# Design review: a minibinder for a bacterial DUF4242 domain-containing protein

Target sequence, possibly a single domain of the protein: MNLYAILRRDGFADGPTLEAAAARSTEVGNSMPDDVRWIRSYVLGEGSGALGTVCIYEASSEEAIRRHAEAADLPVSEIIPIQDTVVVRPDPA

Starting binder, 64 residues: MKRAIIIRVNVPPEELEEARQIVKDRMRKIGASEEAIEEVDRAFDEAIEKGEGNLEVIIFEEIS

The two are predicted to dock like this:
């Protein structure tokens, strides 16, 4: 699987909505573990007052990400492949 | 078509200048734009001003 950044711009009206979406995302992801694997997300404060995210996923393909999002009722603005992760002095595994 | 580059730094604050060069050299090696490198420079400058040895930047770039 490869890493992707999934932009979900203006996707959530408020924090409770985002939390509900995160629960749906986790539930659907658990049903397709060979296709998507959530790594972490960054929450964005949008200019509209809504919330967005940048979600970091391992996925088998862009299609898998879209299938997951459709099943979980998640917005997808862009799916962007991560070419490199540059890490300086992470803690040892 | 876009690509993303994730930068994650966690070093003692006195090592931030060394980390800056490591990150910039890697970005140049993979062909990152000058604009992307400047964005990373600003993030390092900000961390140095705050006296914090950690930072995280996600760079999105257009590619052909």
């Amino acid at each position: 699987m490869n890493l992707y950044a999934i932009l979900r711009r203006d996707g959530f009206a408020d924090g409770p909505t985002l939390e509900a979406a995160a629960a749906r995302s986790t539930e659907v992801g658990n049903s397709m573990p060979d296709d998507v694997r959530w790594i972490r997300s960054y929450v964005l404060g949008e200019g509209s007052g809504a919330l967005g995210t940048v979600c970091i996923y391992e996925a088998s393909s862009e299609e898998a990400i879209r299938r997951h999002a459709e099943a979980a009722d998640l917005p997808v603005s862009e799916i962007i492949p991560i070419q490199d992760t540059v890490v300086v002095r992470p803690d040892p595994a | 078509m876009k690509r993303a580059i994730i930068i994650r730094v966690n070093v003692p604050p006195e090592e931030l200048e060394e980390a800056r060069q490591i990150v910039k050299d890697r970005m140049r090696k993979i062909g990152a734009s000058e604009e992307a490198i400047e964005e990373v420079d600003r993030a390092f400058d900000e961390a140095i001003e705050k006296g914090e040895g950690n930072l995280e930047v996600i760079i999105f770039e257009e590619i052909s």

The site centred on the target's Glu78 to Pro90 stretch, mostly strand, and on nearby strand residues including Arg40, Tyr42 and Ile56. The binder's first strand paired with that stretch through backbone hydrogen bonds. Its first helix lay against target Asp84, Val86, Val88 and Arg89, while its second strand reached target Arg40, Tyr42 and Ile80.

All structures and outcomes here were predicted rather than measured, and real binding may differ. Each round mutated the template, meaning the best binder so far.

## 1. Valine 23 to tryptophan

Mutating valine 23 to tryptophan greatly reduced predicted binding. In the binder's first helix, Val23 had only grazed target Val86 and Val88, and with tryptophan the model found no reliable placement for the binder. The large ring may not have fitted between the helix and the paired strands.

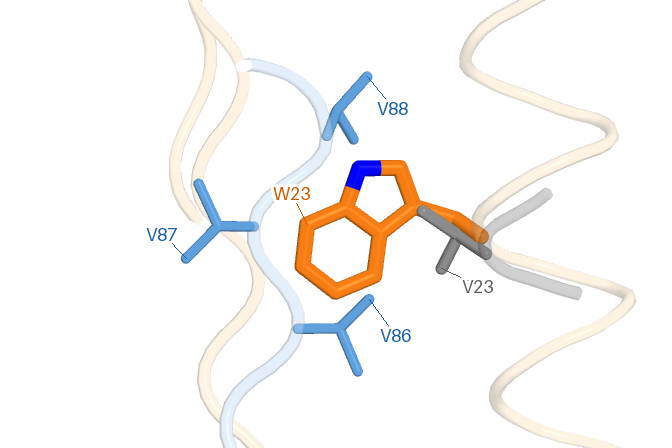
Valine 23 to tryptophan near target Val86, Val87 and Val88, with the old side chain gray, the new one orange and the target's residues blue. Here and below, any dashes link polar atoms that lie close in one sampled model; only those that persist from model to model count as bonds in the text.

## 2. Arginine 8 to methionine and glutamate 39 to lysine

Together, arginine 8 to methionine and glutamate 39 to lysine improved predicted binding, and both entered the template. On the binder's first strand, Arg8 had put a positive charge beside target Arg40. Methionine kept the packing against that residue and the backbone bonds to target Val86 and Val88, plausibly relieving repulsion. Binder Ile30 also gained contact with target Asp84. Position 39, in the second helix, had no lasting target contact in either form, but the two mutations' contributions were not separated.

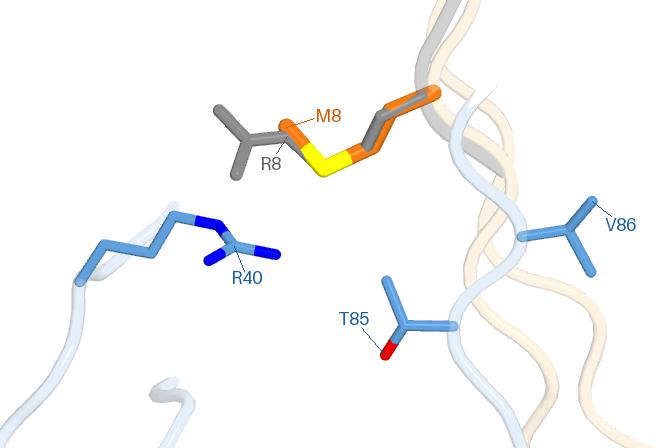
Arginine 8 to methionine, with target Arg40, Thr85 and Val86.

## 3. Arginine 26 to phenylalanine

Arginine 26 to phenylalanine was predicted to be severely damaging. From the binder's first helix, Arg26 had formed a salt bridge with target Asp84 and rested against Val86. Phenylalanine offered no charge to pair with the carboxylate, which may explain why no dependable complex emerged.

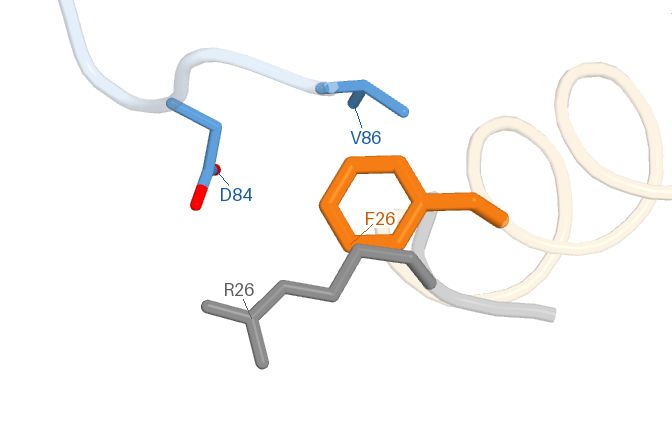
Arginine 26 to phenylalanine, beside target Asp84 and Val86.

## 4. Valine 11 to leucine

With valine 11 changed to leucine, the design was much less likely to bind, by the model. This binder loop residue had touched target Val88, and leucine extended to Arg89 and Pro90 as well. Binder Ile7 gained contact with target Val86, but binder Ile22 lost target Val88. The longer side chain may have nudged the first helix out of place.

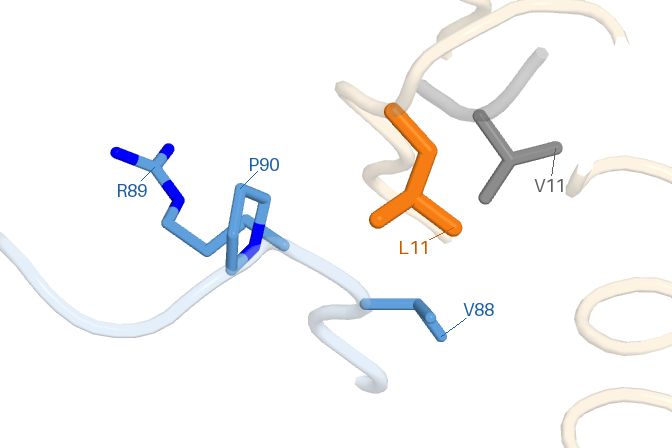
Valine 11 to leucine, with target Val88, Arg89 and Pro90.

## 5. Methionine 8 to lysine

Methionine 8 to lysine reduced predicted binding. The backbone pairing survived, but packing against target Arg40 gave way to a close approach of like charges. Binder Ile30 also left target Asp84, while binder Ile7 met target Val86. This single mutation supported the inference that positive charge suited position 8 poorly.

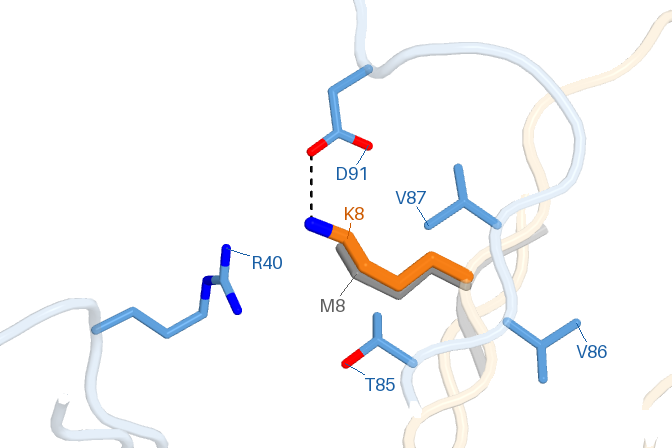
Methionine 8 to lysine, near target Arg40, Thr85, Val86 and Val87.

## 6. Isoleucine 6 to histidine

Isoleucine 6 to histidine was predicted to be advantageous and was carried forward. On the binder's first strand, Ile6 had nestled against target Ile56, Ile82 and Thr85. Histidine kept the Thr85 contact and the backbone bonds to target Asp84 and Val86, and exchanged the isoleucine contacts for packing and a hydrogen bond with target Tyr42. A polar ring seemed to suit the neighbouring tyrosine better than a purely aliphatic group.

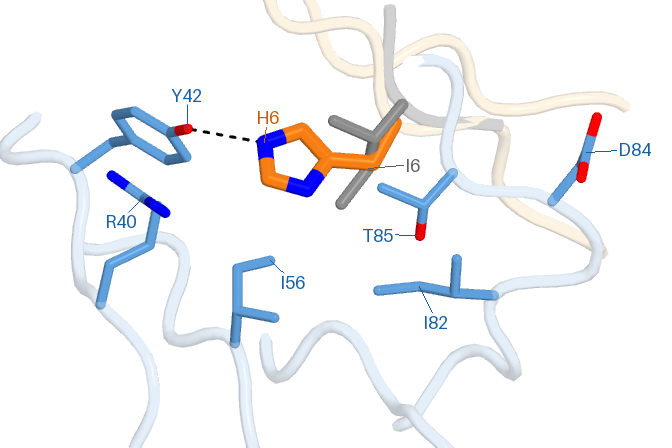
Isoleucine 6 to histidine, among target Tyr42, Ile56, Ile82 and Thr85.

## 7. Valine 11 to tryptophan and alanine 19 to valine

Predicted binding was sharply reduced by valine 11 to tryptophan combined with alanine 19 to valine. Both original residues had leaned on target Val88, from the binder's loop and first helix respectively, and the mutant could not be positioned with confidence. Crowding was a plausible cause, though either enlargement could have been responsible.

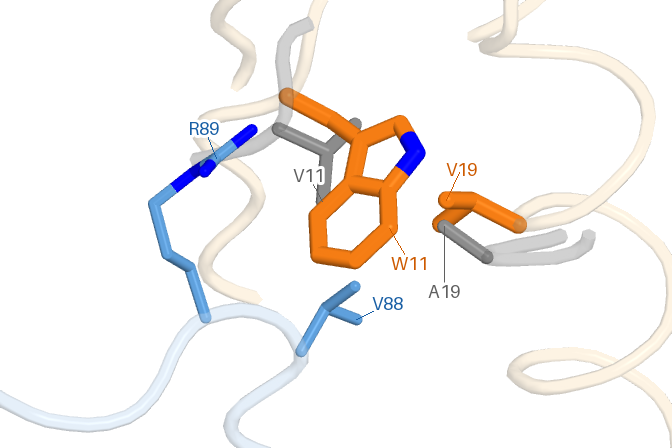
Valine 11 to tryptophan and alanine 19 to valine, with target Val88 and Arg89.

## 8. Isoleucine 30 to aspartate

By the model, isoleucine 30 to aspartate made the design more likely to bind, and it joined the template. In the binder's first helix, Ile30 had contacted target Asp84. Aspartate kept that contact and added packing and a backbone-involving hydrogen bond with target Gln83. These additions apparently outweighed the cost of placing a negative charge near target Asp84.

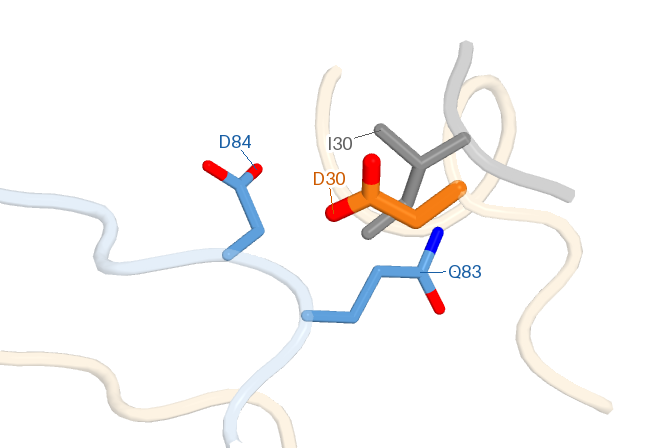
Isoleucine 30 to aspartate, beside target Gln83 and Asp84.

## 9. Arginine 3 to methionine

Arginine 3 to methionine greatly reduced predicted binding. Early in the binder's first strand, Arg3 had both lain against target Gln83 and hydrogen-bonded to it. Methionine preserved only the packing, suggesting that arginine's polar tip mattered and that a long side chain alone was insufficient.

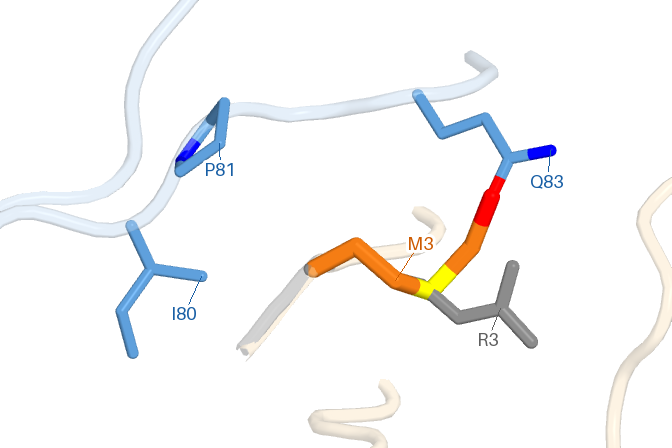
Arginine 3 to methionine, with target Ile80, Pro81 and Gln83.

## 10. Valine 23 to aspartate

Changing valine 23 to aspartate was predicted to be highly damaging. Valine had made only marginal contact with target Val86 and Val88, yet the mutant yielded no trustworthy bound arrangement. A charge in these nonpolar surroundings was probably costly. Taken with the tryptophan result, this suggested that a compact hydrophobic residue helped seat the binder's helix.

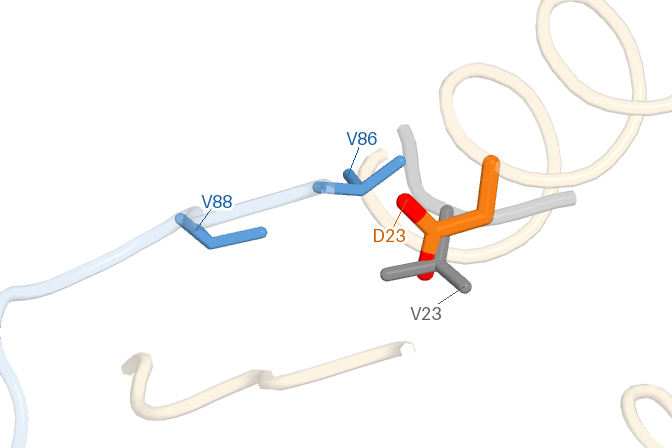
Valine 23 to aspartate, near target Val86 and Val88.

## 11. Arginine 3 to histidine and aspartate 30 to histidine

Arginine 3 to histidine with aspartate 30 to histidine left the design far less likely to bind, by the model. Binder His3 lost the hydrogen bond to target Gln83 and merely brushed that region. Binder His30 still touched target Gln83 and Asp84 but switched its hydrogen bond to Asp84, which binder Ile5 now also contacted. Lost bonding to target Gln83 was a plausible explanation, although neither mutation was tested alone.

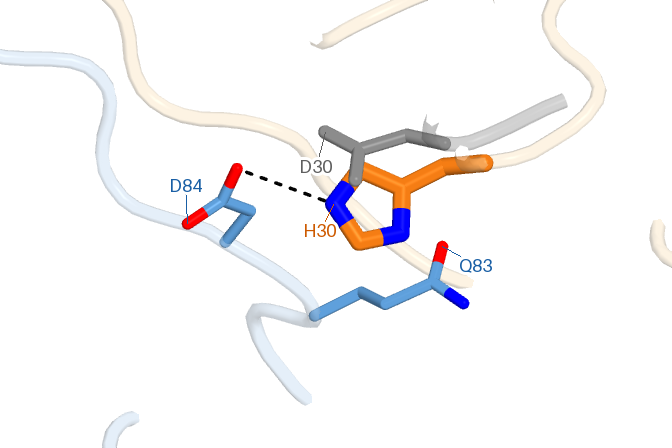
Aspartate 30 to histidine, with target Gln83 and Asp84.

## 12. Histidine 6 to isoleucine

Reverting histidine 6 to isoleucine reduced predicted binding. Isoleucine again packed against target Ile56, Ile82 and Thr85, but the interactions with target Tyr42 disappeared, as did the contact between binder Ile58 and target Val54. The preference for histidine therefore held with binder Asp30 present.

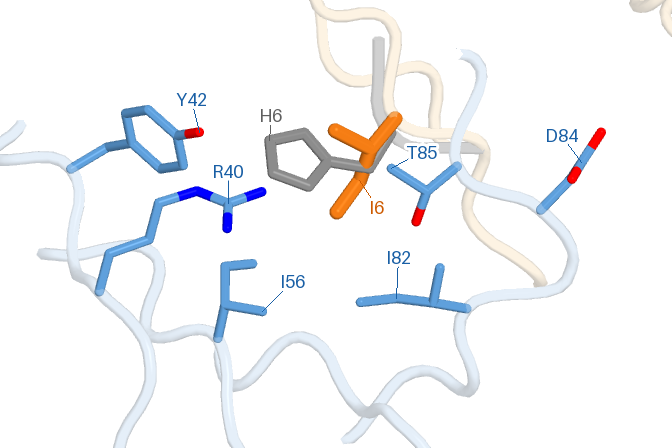
Histidine 6 to isoleucine, among target Tyr42, Ile56, Ile82 and Thr85.

## 13. Isoleucine 5 to leucine

Isoleucine 5 to leucine left predicted binding essentially unchanged, and the template kept isoleucine. This first-strand residue had skimmed target Asp84 and Val86, whereas leucine settled against Gln83 and Asp84. Binder Pro12 also reached target Pro90, but the added contacts brought no evident benefit.

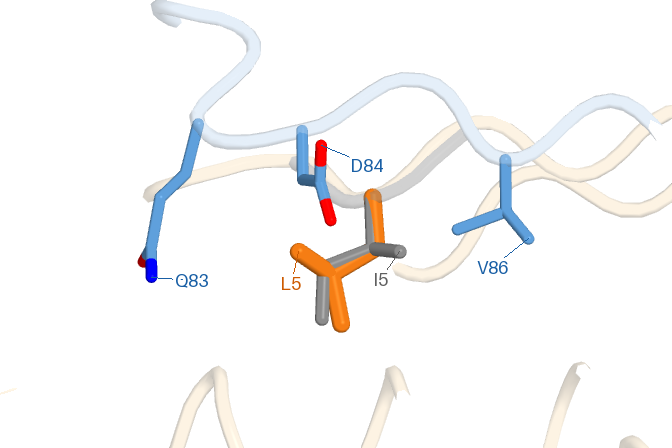
Isoleucine 5 to leucine, near target Gln83, Asp84 and Val86.

## 14. Arginine 26 to asparagine

A large reduction in predicted binding followed the mutation of arginine 26 to asparagine. The shorter, neutral side chain still touched target Val86 but lost the salt bridge and packing with Asp84. Binder Ile58 also parted from target Val54. As with phenylalanine, the missing charge pair was the likeliest cause.

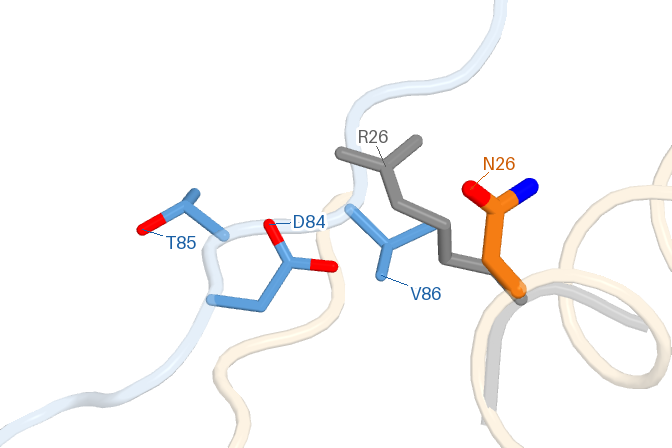
Arginine 26 to asparagine, with target Asp84, Thr85 and Val86.

## 15. Valine 11 to tyrosine and phenylalanine 60 to isoleucine

Valine 11 to tyrosine plus phenylalanine 60 to isoleucine was predicted to be very damaging. Binder Tyr11 spread from target Val88 onto Arg89 and Pro90, and binder Pro12 met that proline too, but binder Val9 and Ala19 lost target Val88. On the binder's second strand, Ile60 retained target Leu7 and Ile80 but no longer reached Ala5. The disturbance around target Val88 recalled round 4, though the damage could not be assigned to one mutation.

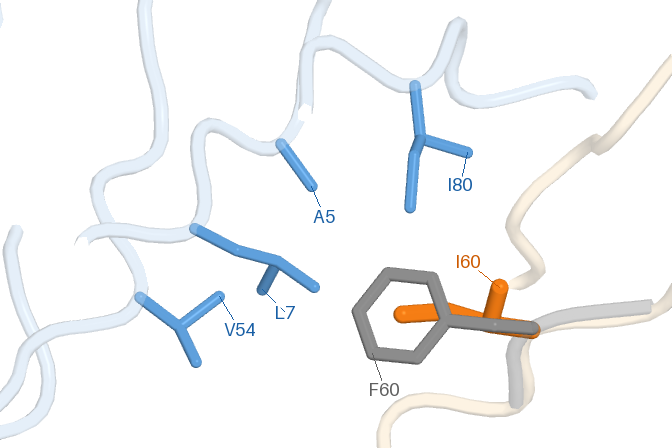
Phenylalanine 60 to isoleucine, with target Ala5, Leu7, Val54 and Ile80.

## 16. Isoleucine 5 to leucine and aspartate 30 to arginine

Pairing isoleucine 5 to leucine with aspartate 30 to arginine made binding less likely, by the model. Binder Leu5 again contacted target Gln83 and Asp84. Binder Arg30 formed a salt bridge with target Asp84 but gave up the packing and hydrogen bond with Gln83. Because leucine alone had been tolerated, arginine was the more probable cause, despite its complementary charge.

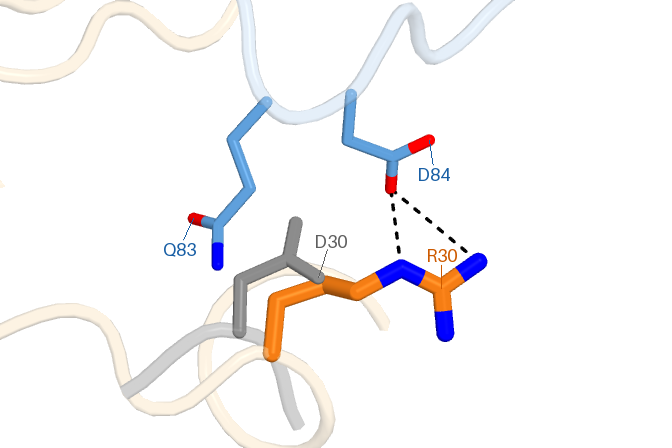
Aspartate 30 to arginine, beside target Gln83 and Asp84.

## 17. Methionine 8 to tyrosine

Methionine 8 to tyrosine strongly reduced predicted binding. In this template, methionine's only steady contacts were its backbone bonds to target Val86 and Val88, and tyrosine kept them. Binder Ile58 lost target Val54, perhaps through a shift caused by the bulky ring, but the contacts did not explain so large an effect.

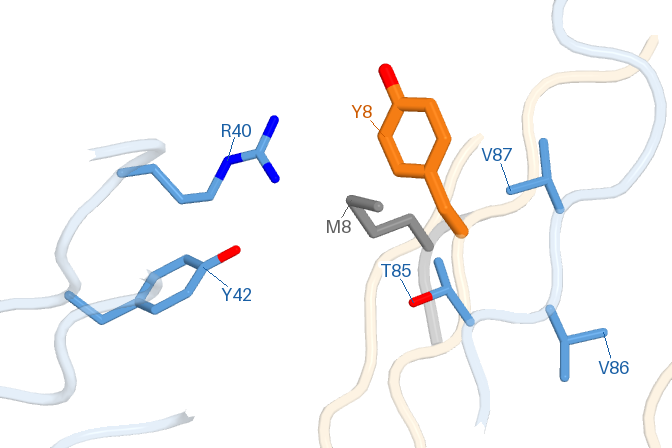
Methionine 8 to tyrosine, near target Arg40, Tyr42, Thr85 and Val86.

## 18. Asparagine 10 to glutamine

Asparagine 10 to glutamine was predicted to be tolerated, with no clear gain, and was not adopted. At the end of the binder's first strand, either residue bonded to target Val88 through its backbone, which probably made this modest side-chain change unimportant. Binder His6 also picked up contact with target Ile56.

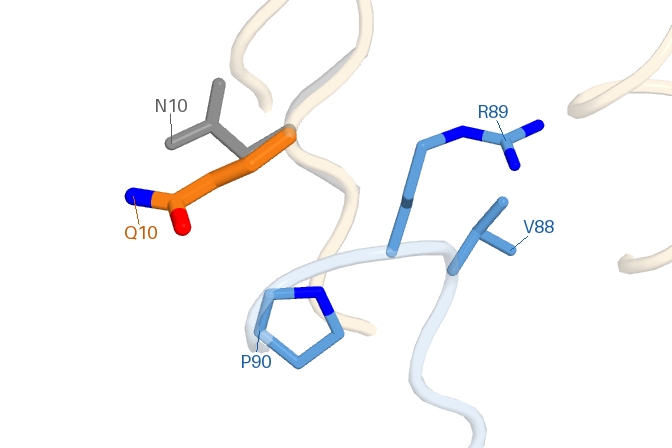
Asparagine 10 to glutamine, with target Val88, Arg89 and Pro90.

## 19. Arginine 3 to glutamate and alanine 19 to glutamine

With arginine 3 to glutamate and alanine 19 to glutamine, predicted binding was greatly reduced. Binder Arg3 had bonded to target Gln83 and binder Ala19 had sat against target Val88, but the mutant's placement was too uncertain to interpret. Charge reversal, a larger polar group against the valine, or both may have been responsible.

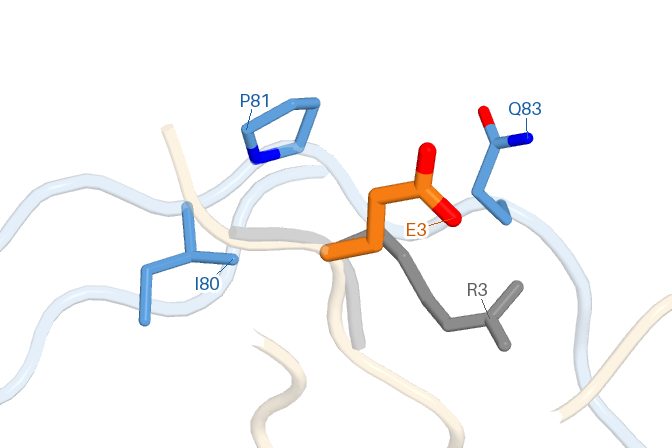
Arginine 3 to glutamate, near target Ile80, Pro81 and Gln83.

## The resulting design and the target's preferences

The best design overall was the template from round 8: MKRAIHIMVNVPPEELEEARQIVKDRMRKDGASEEAIEKVDRAFDEAIEKGEGNLEVIIFEEIS

It carried arginine 8 to methionine, glutamate 39 to lysine, isoleucine 6 to histidine and isoleucine 30 to aspartate. Its predicted binding was greatly improved over the start, and its interface was modelled with confidence.

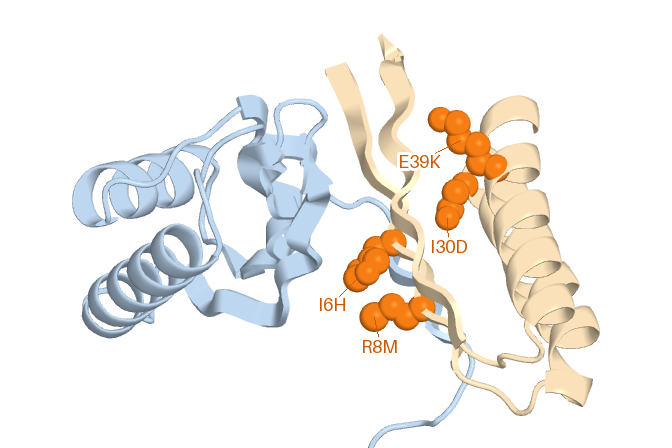
The whole final complex, with the target pale blue, the binder pale orange and the side chains that differ from the start as orange spheres.

The predictions favored a binder strand whose backbone, at positions 4, 6, 8 and 10, paired with the target between Pro81 and Val88. Along it, they preferred arginine at 3 to hydrogen-bond with target Gln83, histidine at 6 to engage target Tyr42, and neutral, flexible methionine at 8 near target Arg40. In the first helix, they favored arginine at 26 for its salt bridge to target Asp84, and aspartate at 30 against target Gln83.

Other contacts persisted without being tested individually. Binder Lys2 paired with target Glu78, binder Glu56 engaged target Arg40 and Tyr42, and binder Ile58 and Phe60 covered a largely hydrophobic target patch of Ala5, Leu7, Tyr42, Val54 and Ile80.

Around target Val86 and Val88, the predictions favored small nonpolar binder residues: valine at 11 and 23 and, less certainly, alanine at 19. They disfavored extra bulk at 11 or 23, a negative charge at 23, a positive charge or tyrosine at 8, and every tested replacement of binder Arg3 or Arg26. New packing or a new salt bridge did not reliably improve predicted binding, particularly when existing contacts with target Gln83 or Val88 were lost in exchange.